# Nanobody swaps on a helical face of FlbT

This site on the flagellar biosynthesis repressor FlbT, from Roseobacteraceae, posed a problem of mixed chemistry. Leucines, alanines and a proline offered a greasy surface, but glutamates lay among them, and covering a carboxylate without giving it a polar partner is costly. All structures and outcomes here are computed predictions that have not been tested experimentally.

Target sequence: MGLRLTLHANDRVIVNGSIIRNVNNSRIVIEIENHSDVLRGEEIITQSEATTPVRRLCYFIQVALASPADRDASLPKAYSALDEVSAALGGSQGENLEEARTALHTRNFYKALQCLRPVMAYEDRLLALAHLAE

Starting nanobody (VHH): QVQLVESGGALVQPGGSLRLSCAASGFVVLYFKIRWYRQAPGKEREWVAGMKPFPSGKSYEDSVKGRFTISRDDARNTVYLQMNSLKPEDTAVYYCNVKGRSEYWGQGTQVTVSS

The two are predicted to dock like this:
């Protein structure tokens, strides 16, 4: 029994770098029968959401994951964003950030995104404080 | 608590250079708009330069464009103002500033440009 995914109309999932979209008007259920790297719709960062330092970093990694054609252009941006985030947040998030860097260096883009989930949660708390300041 | 501490002010000759530092604590500078102001004796405090976080951007008052550069060291949580080609008119106390719900200022650092 593999991983079952419910996709509502127009939902997306990324499986091993392939973008799969439900083009039907109704929900479908798909099953992924073998070991696969899966990025679900809630985890997919749109370009419009990629405005903060950690989300921008995750977006560039996601592009590298999903688009071999755009990978060479996206990876330098991902490393630059990772350097910026590491400098600012390395004190509190250093272990997560170093694991993400190792994963990125070995081209394990899915693992890099997994390592960054706690960092994104931390950023959300900082953004809440910053919005209070603005 | 939020604290801003400026340093690096000095007496310099016209044409000289100076780098001011604004060390921040209590917030992460990467996520905030940070500004430099200055106040000459008998004058109102005036904006000099600013740095916004996202989209990232730098801005300068017209009289300092091309001479002053604002920058940031995220590892030290510090903002800098590199001042080149200094003129007597640049003589002032320089302050860094962050504003949100409250406004925070440092104590200031004195820059004097004189022969």
């Amino acid at each position: 029994m593999g991983l079952r995914l419910t996709l509502h109309a127009n939902d997306r999932v990324i499986v091993n770098g392939s973008i799969i979209r439900n083009v039907n008007n109704s929900r479908i259920v798909i099953e992924i029968e073998n070991h696969s790297d899966v990025l679900r719709g809630e985890e997919i960062i749109t370009q419009s959401e990629a405005t903060t330092p950690v989300r921008r970093l995750c977006y560039f990694i996601q592009v590298a994951l999903a688009s071999p054609a755009d990978r060479d252009a996206s990876l330098p941006k991902a490393y630059s964003a990772l350097d910026e985030v590491s400098a600012a947040l390395g004190g509190s998030q250093g272990e997560n950030l170093e694991e993400a860097r190792t994963a990125l260096h070995t081209r394990n883009f899915y693992k890099a995104l997994q390592c960054l989930r706690p960092v994104m949660a931390y950023e959300d708390r900082l953004l809440a404080l910053a919005h209070l300041a603005e | 608590q939020v604290q801003l501490v400026e340093s690096g002010g000095a007496l310099v000759q016209p044409g000289g250079s100076l780098r001011l530092s604004c060390a921040a604590s209590g917030f992460v500078v990467l996520y905030f708009k940070i500004r430099w102001y200055r106040q000459a004796p008998g004058k109102e405090r005036e904006w000099v330069a600013g740095m916004k976080p996202f989209p990232s951007g730098k801005s300068y008052e017209d009289s300092v464009k091309g001479r002053f550069t604002i920058s940031r060291d995220d590892a030290r949580n510090t903002v800098y103002l590199q001042m080149n080609s200094l003129k007597p008119e640049d003589t002032a106390v320089y302050y860094c500033n962050v504003k949100g719900r409250s406004e925070y200022w440092g104590q200031g650092t004195q820059v004097t440009v004189s022969s």

Numbering runs sequentially along each chain and follows no antibody scheme. Swapped residues always belong to the binder, and the residues they touch belong to the target.

In the starting model, binder Leu30, Tyr31 and Phe32 of CDR1 lay against the target's helices, while Phe54 of CDR2 met the loop leading to target Pro53. In the binder's framework, Arg72 formed a salt bridge with target Glu84, and Asp74 sat near that same negative charge. Each candidate was built on the best design so far, the incumbent, and compared with it.

## Tyr31→Asp and Phe54→Trp

Tyr31 rested on target Pro53, Leu126 and Leu127 and hydrogen-bonded to Glu123, while Phe54 covered Thr51, Thr52 and Pro53. The mutant was predicted to bind far less avidly than the incumbent. No reliable pose emerged. Aspartate would bring a negative charge near Glu123, and tryptophan might crowd the loop, but their effects could not be separated.

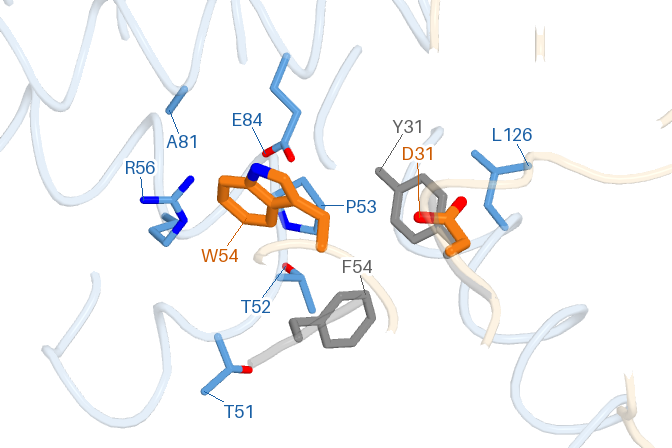
Tyr31→Asp and Phe54→Trp overlaid on the earlier pose near target Thr52, Pro53 and Leu126, with old side chains gray, new ones orange and target residues blue. Dashes in these pictures mark polar contacts in a single prediction; the description keeps to bonds found in a majority of the models.

## Leu30→Ile and Tyr31→Met

Leu30 contacted target Pro53, Glu84 and Ala88, next to Tyr31 and its bond to Glu123. Together the swaps greatly weakened predicted affinity. The binder could not be placed with confidence. Both replacements were hydrophobic, so greasiness alone seemed insufficient: isoleucine branches closer to the backbone, and methionine lacks tyrosine's ring and hydroxyl.

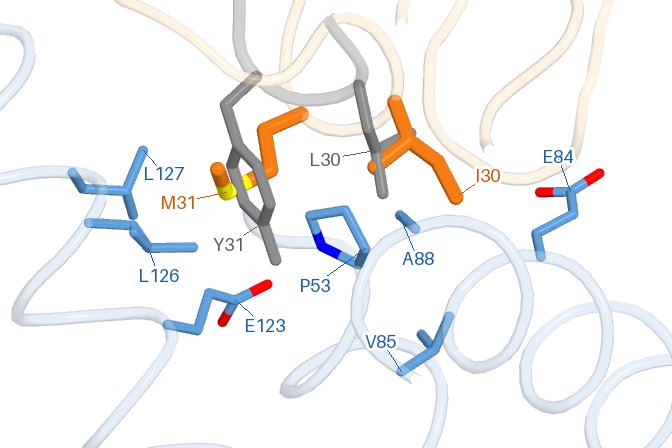
Leu30→Ile and Tyr31→Met with target Pro53, Ala88, Glu123 and Leu126.

## Tyr31→Lys and Gly100→Ser

Tyr31 spanned target Glu123 and the neighboring leucines, whereas Gly100 in CDR3 only grazed Leu132. Following these swaps, the binder was expected to hold much less tightly. Its placement was uncertain. Lysine could in principle pair with Glu123, but probably could not replace a ring against the leucines.

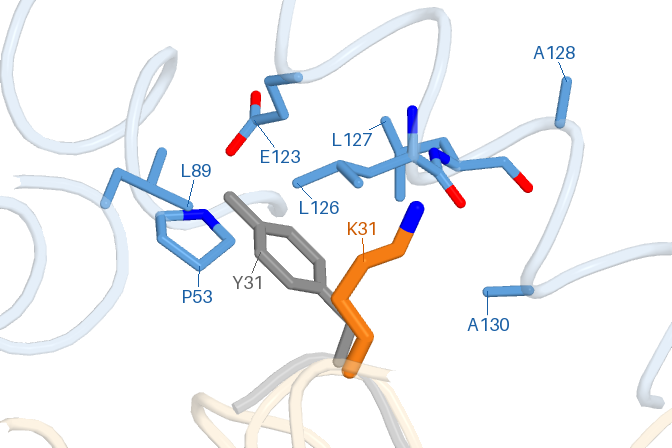
Tyr31→Lys overlaid on the earlier pose beside target Glu123, Leu126 and Leu127.

## Phe54→Leu and Lys99→Arg

Phe54 lay across target Thr51, Thr52 and Pro53, and Lys99 in CDR3 had no consistent contact. This candidate was modelled as a looser binder than the incumbent. Leu54 kept Thr52 and Pro53 but lost Thr51, and Arg99 brushed Ala130, Leu132 and Ala133. Binder Val28 and Tyr31 picked up target Leu89, which apparently did not make up for poorer coverage of the loop.

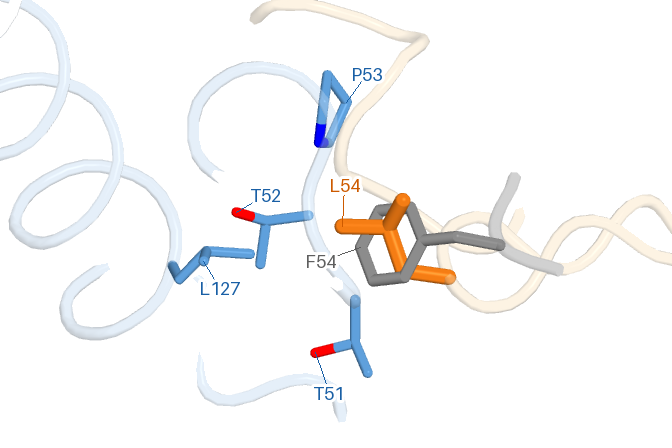
Phe54→Leu beside target Thr51, Thr52 and Pro53.

## Tyr31→Arg and Gly100→Arg

These swaps replaced the ring that bonded to target Glu123 and the glycine that skimmed Leu132. Predicted affinity came out far behind the incumbent's. No dependable pose was found. Arginine is a natural partner for glutamate, but both positions faced leucines, where a buried charge would probably be costly.

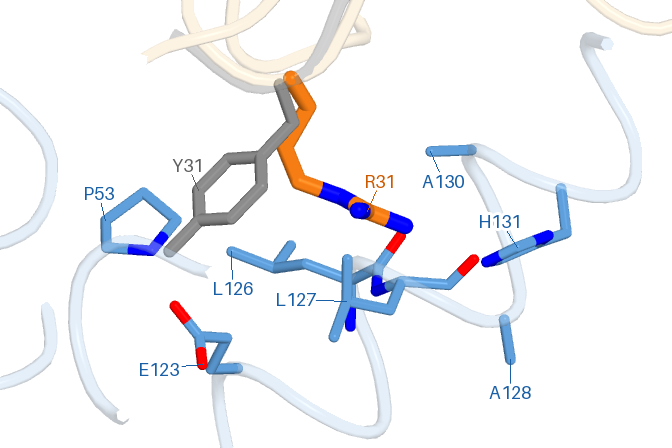
Tyr31→Arg overlaid on the earlier pose near target Glu123, Leu126 and Leu127.

## Phe54→Gly and Gly100→Lys

Phe54 covered target Thr51 through Pro53, and Gly100 sat at the edge of Leu132. The mutant was expected to bind much less avidly. The model did not settle on a pose. Glycine would leave the target's loop uncovered and make CDR2 more flexible, although the added lysine may also have contributed.

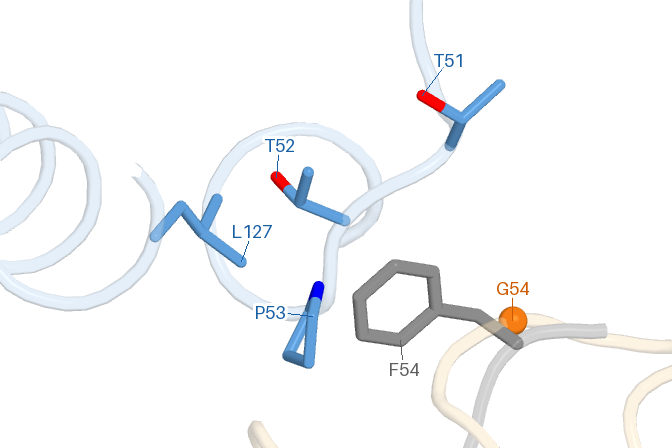
Phe54→Gly with target Thr51, Thr52 and Pro53.

## Leu30→Ile and Phe54→Met

Both original residues touched target Pro53, with Leu30 also reaching Glu84 and Ala88, and Phe54 the preceding threonines. The pair weakened predicted affinity. With no trustworthy pose, the reason stayed uncertain, though reshaping both side chains may have spoiled their fit around the proline.

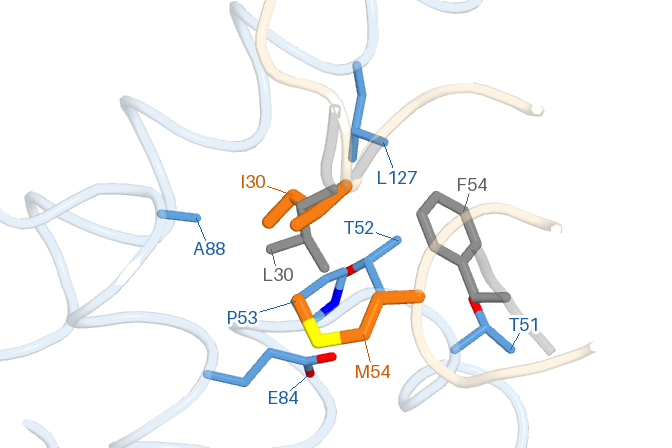
Leu30→Ile and Phe54→Met overlaid on the earlier pose around target Thr52, Pro53 and Ala88.

## Phe54→Val and Gly100→Ala

Phe54 reached along the target's loop as far as Thr51, while Gly100 lightly touched Leu132. With these swaps, the binder was predicted to hold less tightly. Val54 retained only Thr52 and Pro53, Ala100 grazed Ala133, and binder Leu30 lost target Glu84. Like leucine, valine seemed to preserve the pose while covering less surface than the ring.

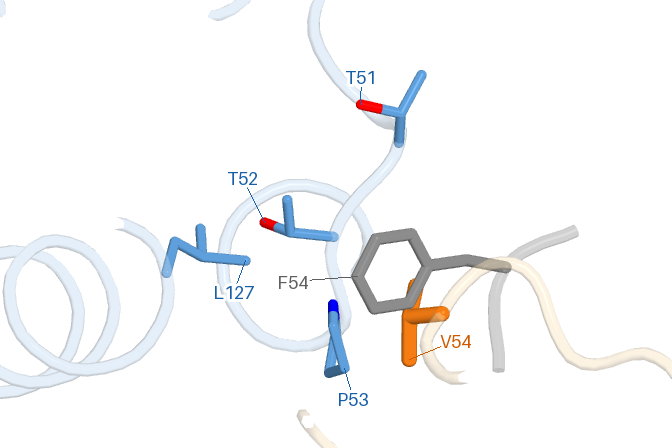
Phe54→Val against target Thr51, Thr52 and Pro53.

## Phe54→Thr and Gly100→His

The residues replaced were again the ring on target Thr51, Thr52 and Pro53 and the glycine near Leu132. The result was a much looser binder in the prediction. Its position on the target was unresolved. Threonine is about the size of valine but more polar, which may have suited the proline poorly; histidine's share was unknown.

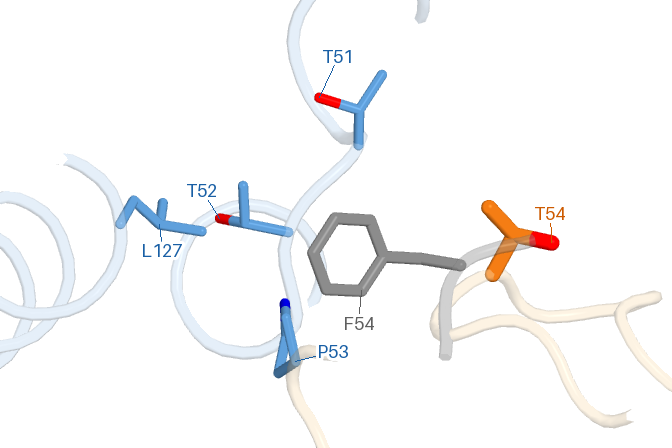
Phe54→Thr near target Thr51, Thr52 and Pro53.

## Gly100→Tyr and Arg101→Trp

Both CDR3 residues made only glancing contact with target Leu132. The variant's computed affinity fell behind the incumbent's. Trp101 settled against Leu129 and Leu132, and Tyr100 skimmed Leu129 and Ala133, but binder Leu30 lost target Glu84. The large rings may have gained contact at the rim while shifting CDR1.

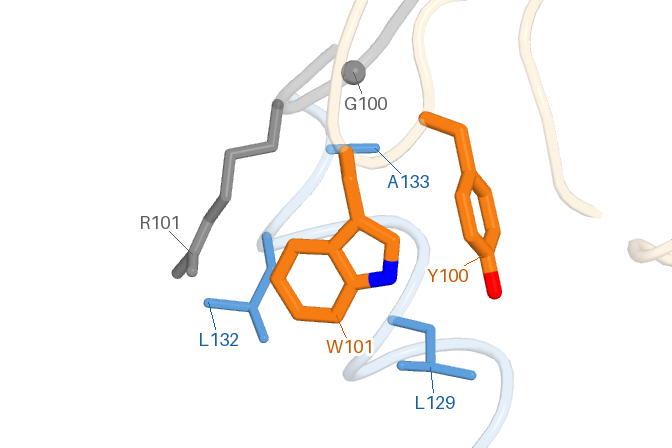
Gly100→Tyr and Arg101→Trp near target Leu129, Leu132 and Ala133, with the old binder overlaid on the new pose.

## Tyr31→His and Arg101→Leu

Tyr31 lay among target Pro53, Leu126 and Leu127 with its bond to Glu123, and Arg101 brushed Leu132. This mutant was predicted to bind far less avidly. It had no well-defined pose. Histidine is aromatic and can donate a hydrogen bond, but it is shorter and more polar than tyrosine and perhaps could not serve the glutamate and leucines at once.

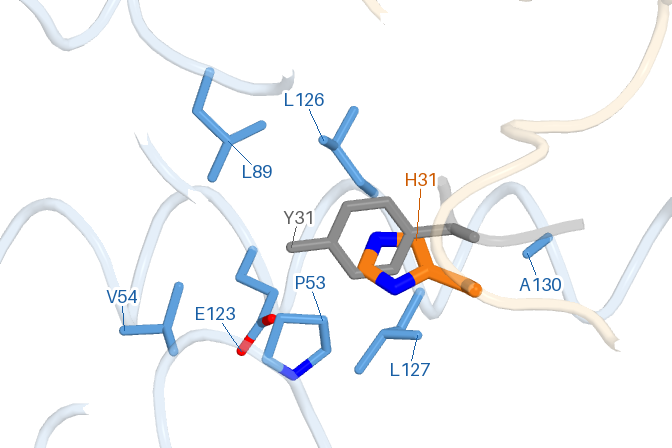
Tyr31→His among target Pro53, Glu123, Leu126 and Leu127.

## Tyr31→Pro and Gly100→Ile

Tyr31 supplied both packing and the bond to target Glu123, while Gly100 hardly met Leu132. The swaps sharply lowered predicted affinity. No convincing complex was modelled. Proline would remove the aromatic ring and constrain CDR1. Tyr31 had never been swapped alone, but large losses with such varied replacements pointed to the tyrosine itself.

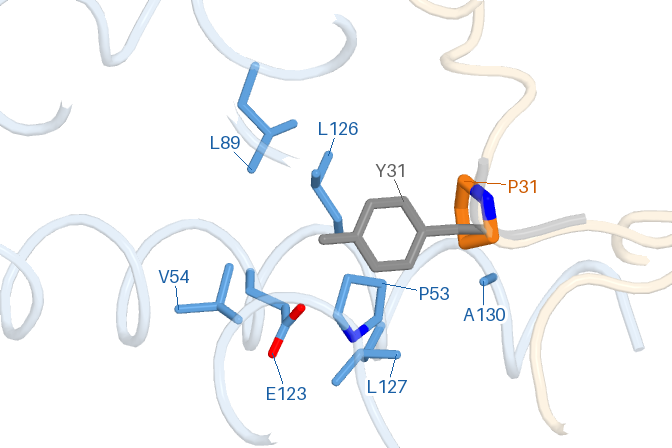
Tyr31→Pro overlaid on the earlier pose beside target Pro53, Glu123 and Leu126.

## Gly57→Ala and Lys58→Thr

Neither of these CDR2 residues touched the target consistently. After the swaps, the binder was expected to hold more tightly, and it became the incumbent. The new side chains also stayed clear of the target, though binder Phe54 gained contact with target Leu132. Direct contacts at the swapped positions did not explain the result; a stiffer or repositioned CDR2 was one possibility.

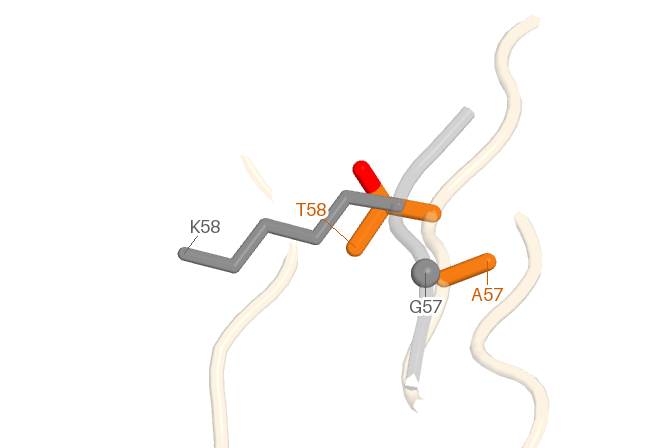
Gly57→Ala and Lys58→Thr, with no target residue close enough to be drawn.

## Val28→Pro and Arg101→Gly

In the new incumbent, Val28 of CDR1 rested on target Leu89 and Leu126, and Arg101 on His131. The candidate was predicted to be the tighter binder, and both swaps were carried forward. Pro28 kept the same leucine contacts, while Gly101 merely skirted Leu129. Proline may have steadied CDR1, or removing arginine may have eased the fit of CDR3; neither was tested alone.

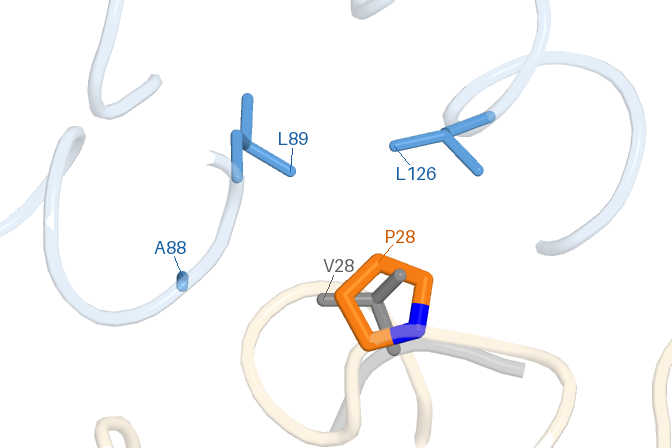
Val28→Pro beside target Ala88, Leu89 and Leu126.

## Phe54→Thr and Lys99→Tyr

Phe54 now contacted target Thr52, Pro53 and Leu127, and Lys99 grazed Ala133. Set against the incumbent, predicted affinity came out far behind. The pose became unreliable. Thr54 had now accompanied a large loss with different partner swaps, suggesting that this patch needed a bigger, less polar side chain.

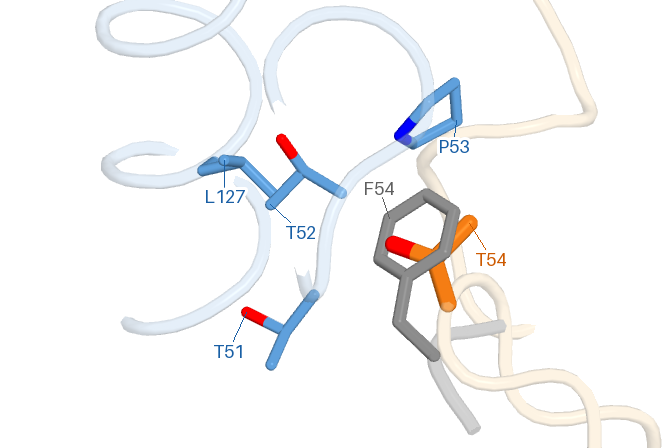
Phe54→Thr with target Thr52, Pro53 and Leu127.

## Pro55→Asp and Gly100→Val

Pro55 in CDR2 had no stable contact, and Gly100 lightly touched target Leu129, Leu132 and Ala133. The mutant was expected to bind more avidly and took over as incumbent. Val100 packed against Leu129, binder Phe32 gained target Leu126, and Asp55 stayed off the target. A compact hydrophobe plausibly suited Leu129, although Asp55 may have helped indirectly. The earlier losses with alanine and isoleucine at position 100 had come alongside swaps of Phe54 or Tyr31.

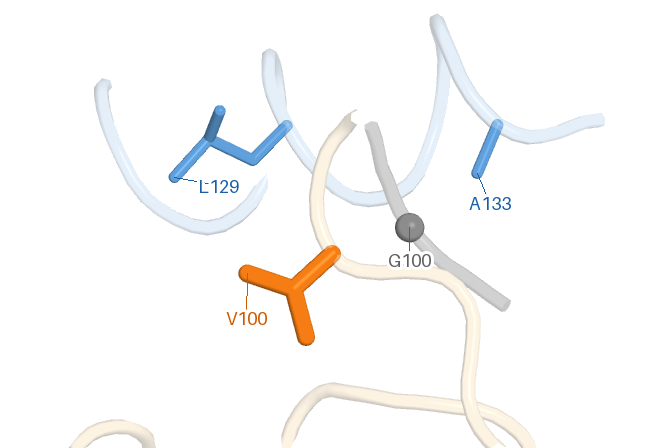
Gly100→Val next to target Leu129 and Ala133.

## Lys99→Arg and Ser102→Gly

Lys99 now lay against target Ala133, while Ser102 in CDR3 made no lasting contact. These swaps left predicted affinity about as it was, and the incumbent stayed. Arg99 kept the alanine contact and Gly102 added none. Either long, basic side chain could presumably rest against that small residue.

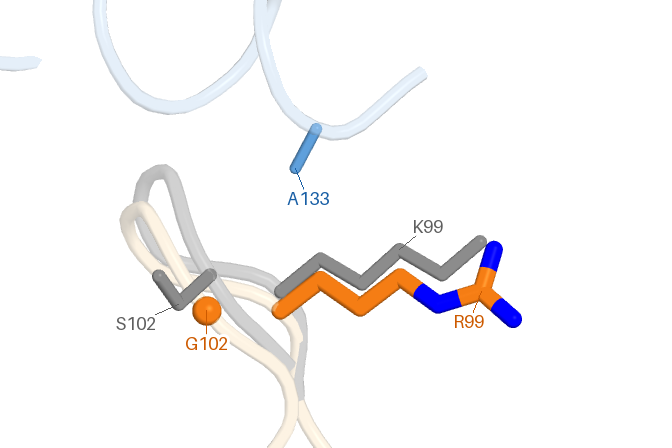
Lys99→Arg and Ser102→Gly with target Ala133.

## Ser56→Gly and Lys99→Arg

Ser56 in CDR2 had no regular target partner, and Lys99 touched Ala133. Following the swaps, the binder was predicted to hold about as tightly as the incumbent, which was retained. Arg99 again met Ala133, and Gly56 gained nothing. Arginine's apparent neutrality suggested that Phe54→Leu had caused the earlier loss when those swaps were paired.

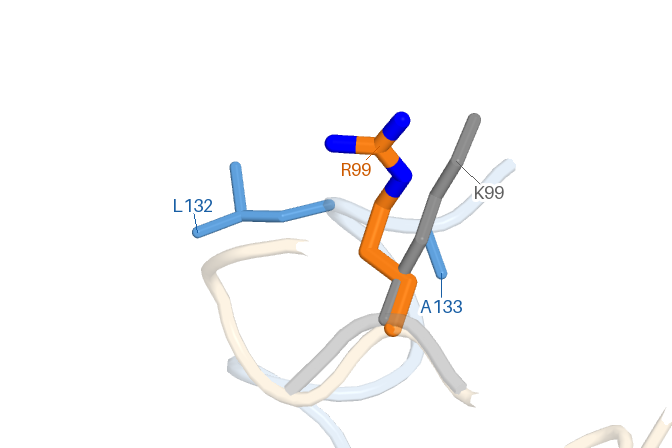
Lys99→Arg near target Leu132 and Ala133.

## The resulting design

The best design carried Val28→Pro, Pro55→Asp, Gly57→Ala, Lys58→Thr, Gly100→Val and Arg101→Gly. It was predicted to bind far better than the starting nanobody, with a confidently modelled interface.

Final sequence: QVQLVESGGALVQPGGSLRLSCAASGFPVLYFKIRWYRQAPGKEREWVAGMKPFDSATSYEDSVKGRFTISRDDARNTVYLQMNSLKPEDTAVYYCNVKVGSEYWGQGTQVTVSS

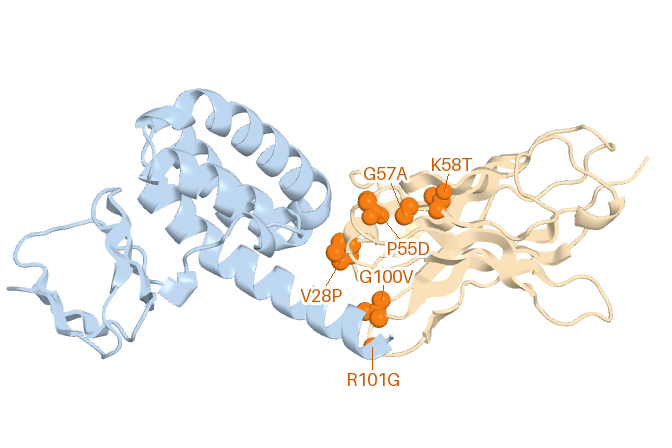
The whole final complex, with the target pale blue, the binder pale orange and side chains that differ from the start as orange spheres.

## What the predictions favored at this site

The predictions favored a hydrophobic CDR1 centered on binder Tyr31, whose ring lay among target Pro53, Leu89, Leu126 and Leu127 and which hydrogen-bonded to Glu123. Beside it, binder Leu30 covered target Pro53 and Ala88, and binder Phe32, never swapped, covered target Leu126, Leu129 and Ala130. In CDR2, phenylalanine was preferred at position 54, against target Thr52 and Pro53.

At the edges, the favored design used compact nonpolar residues: binder Pro28 on target Leu89 and Leu126, and binder Val100 on target Leu129. Lysine and arginine appeared interchangeable at binder position 99. Changes to CDR2 residues off the interface also accompanied gains, though paired swaps left individual credit uncertain.

The predictions argued against replacing Tyr31, even with a positive charge that might pair with target Glu123, and against shrinking Phe54 or making it polar. Isoleucine at binder position 30 appeared only in losing pairs, and large aromatics at positions 100 and 101 added contact while lowering predicted affinity.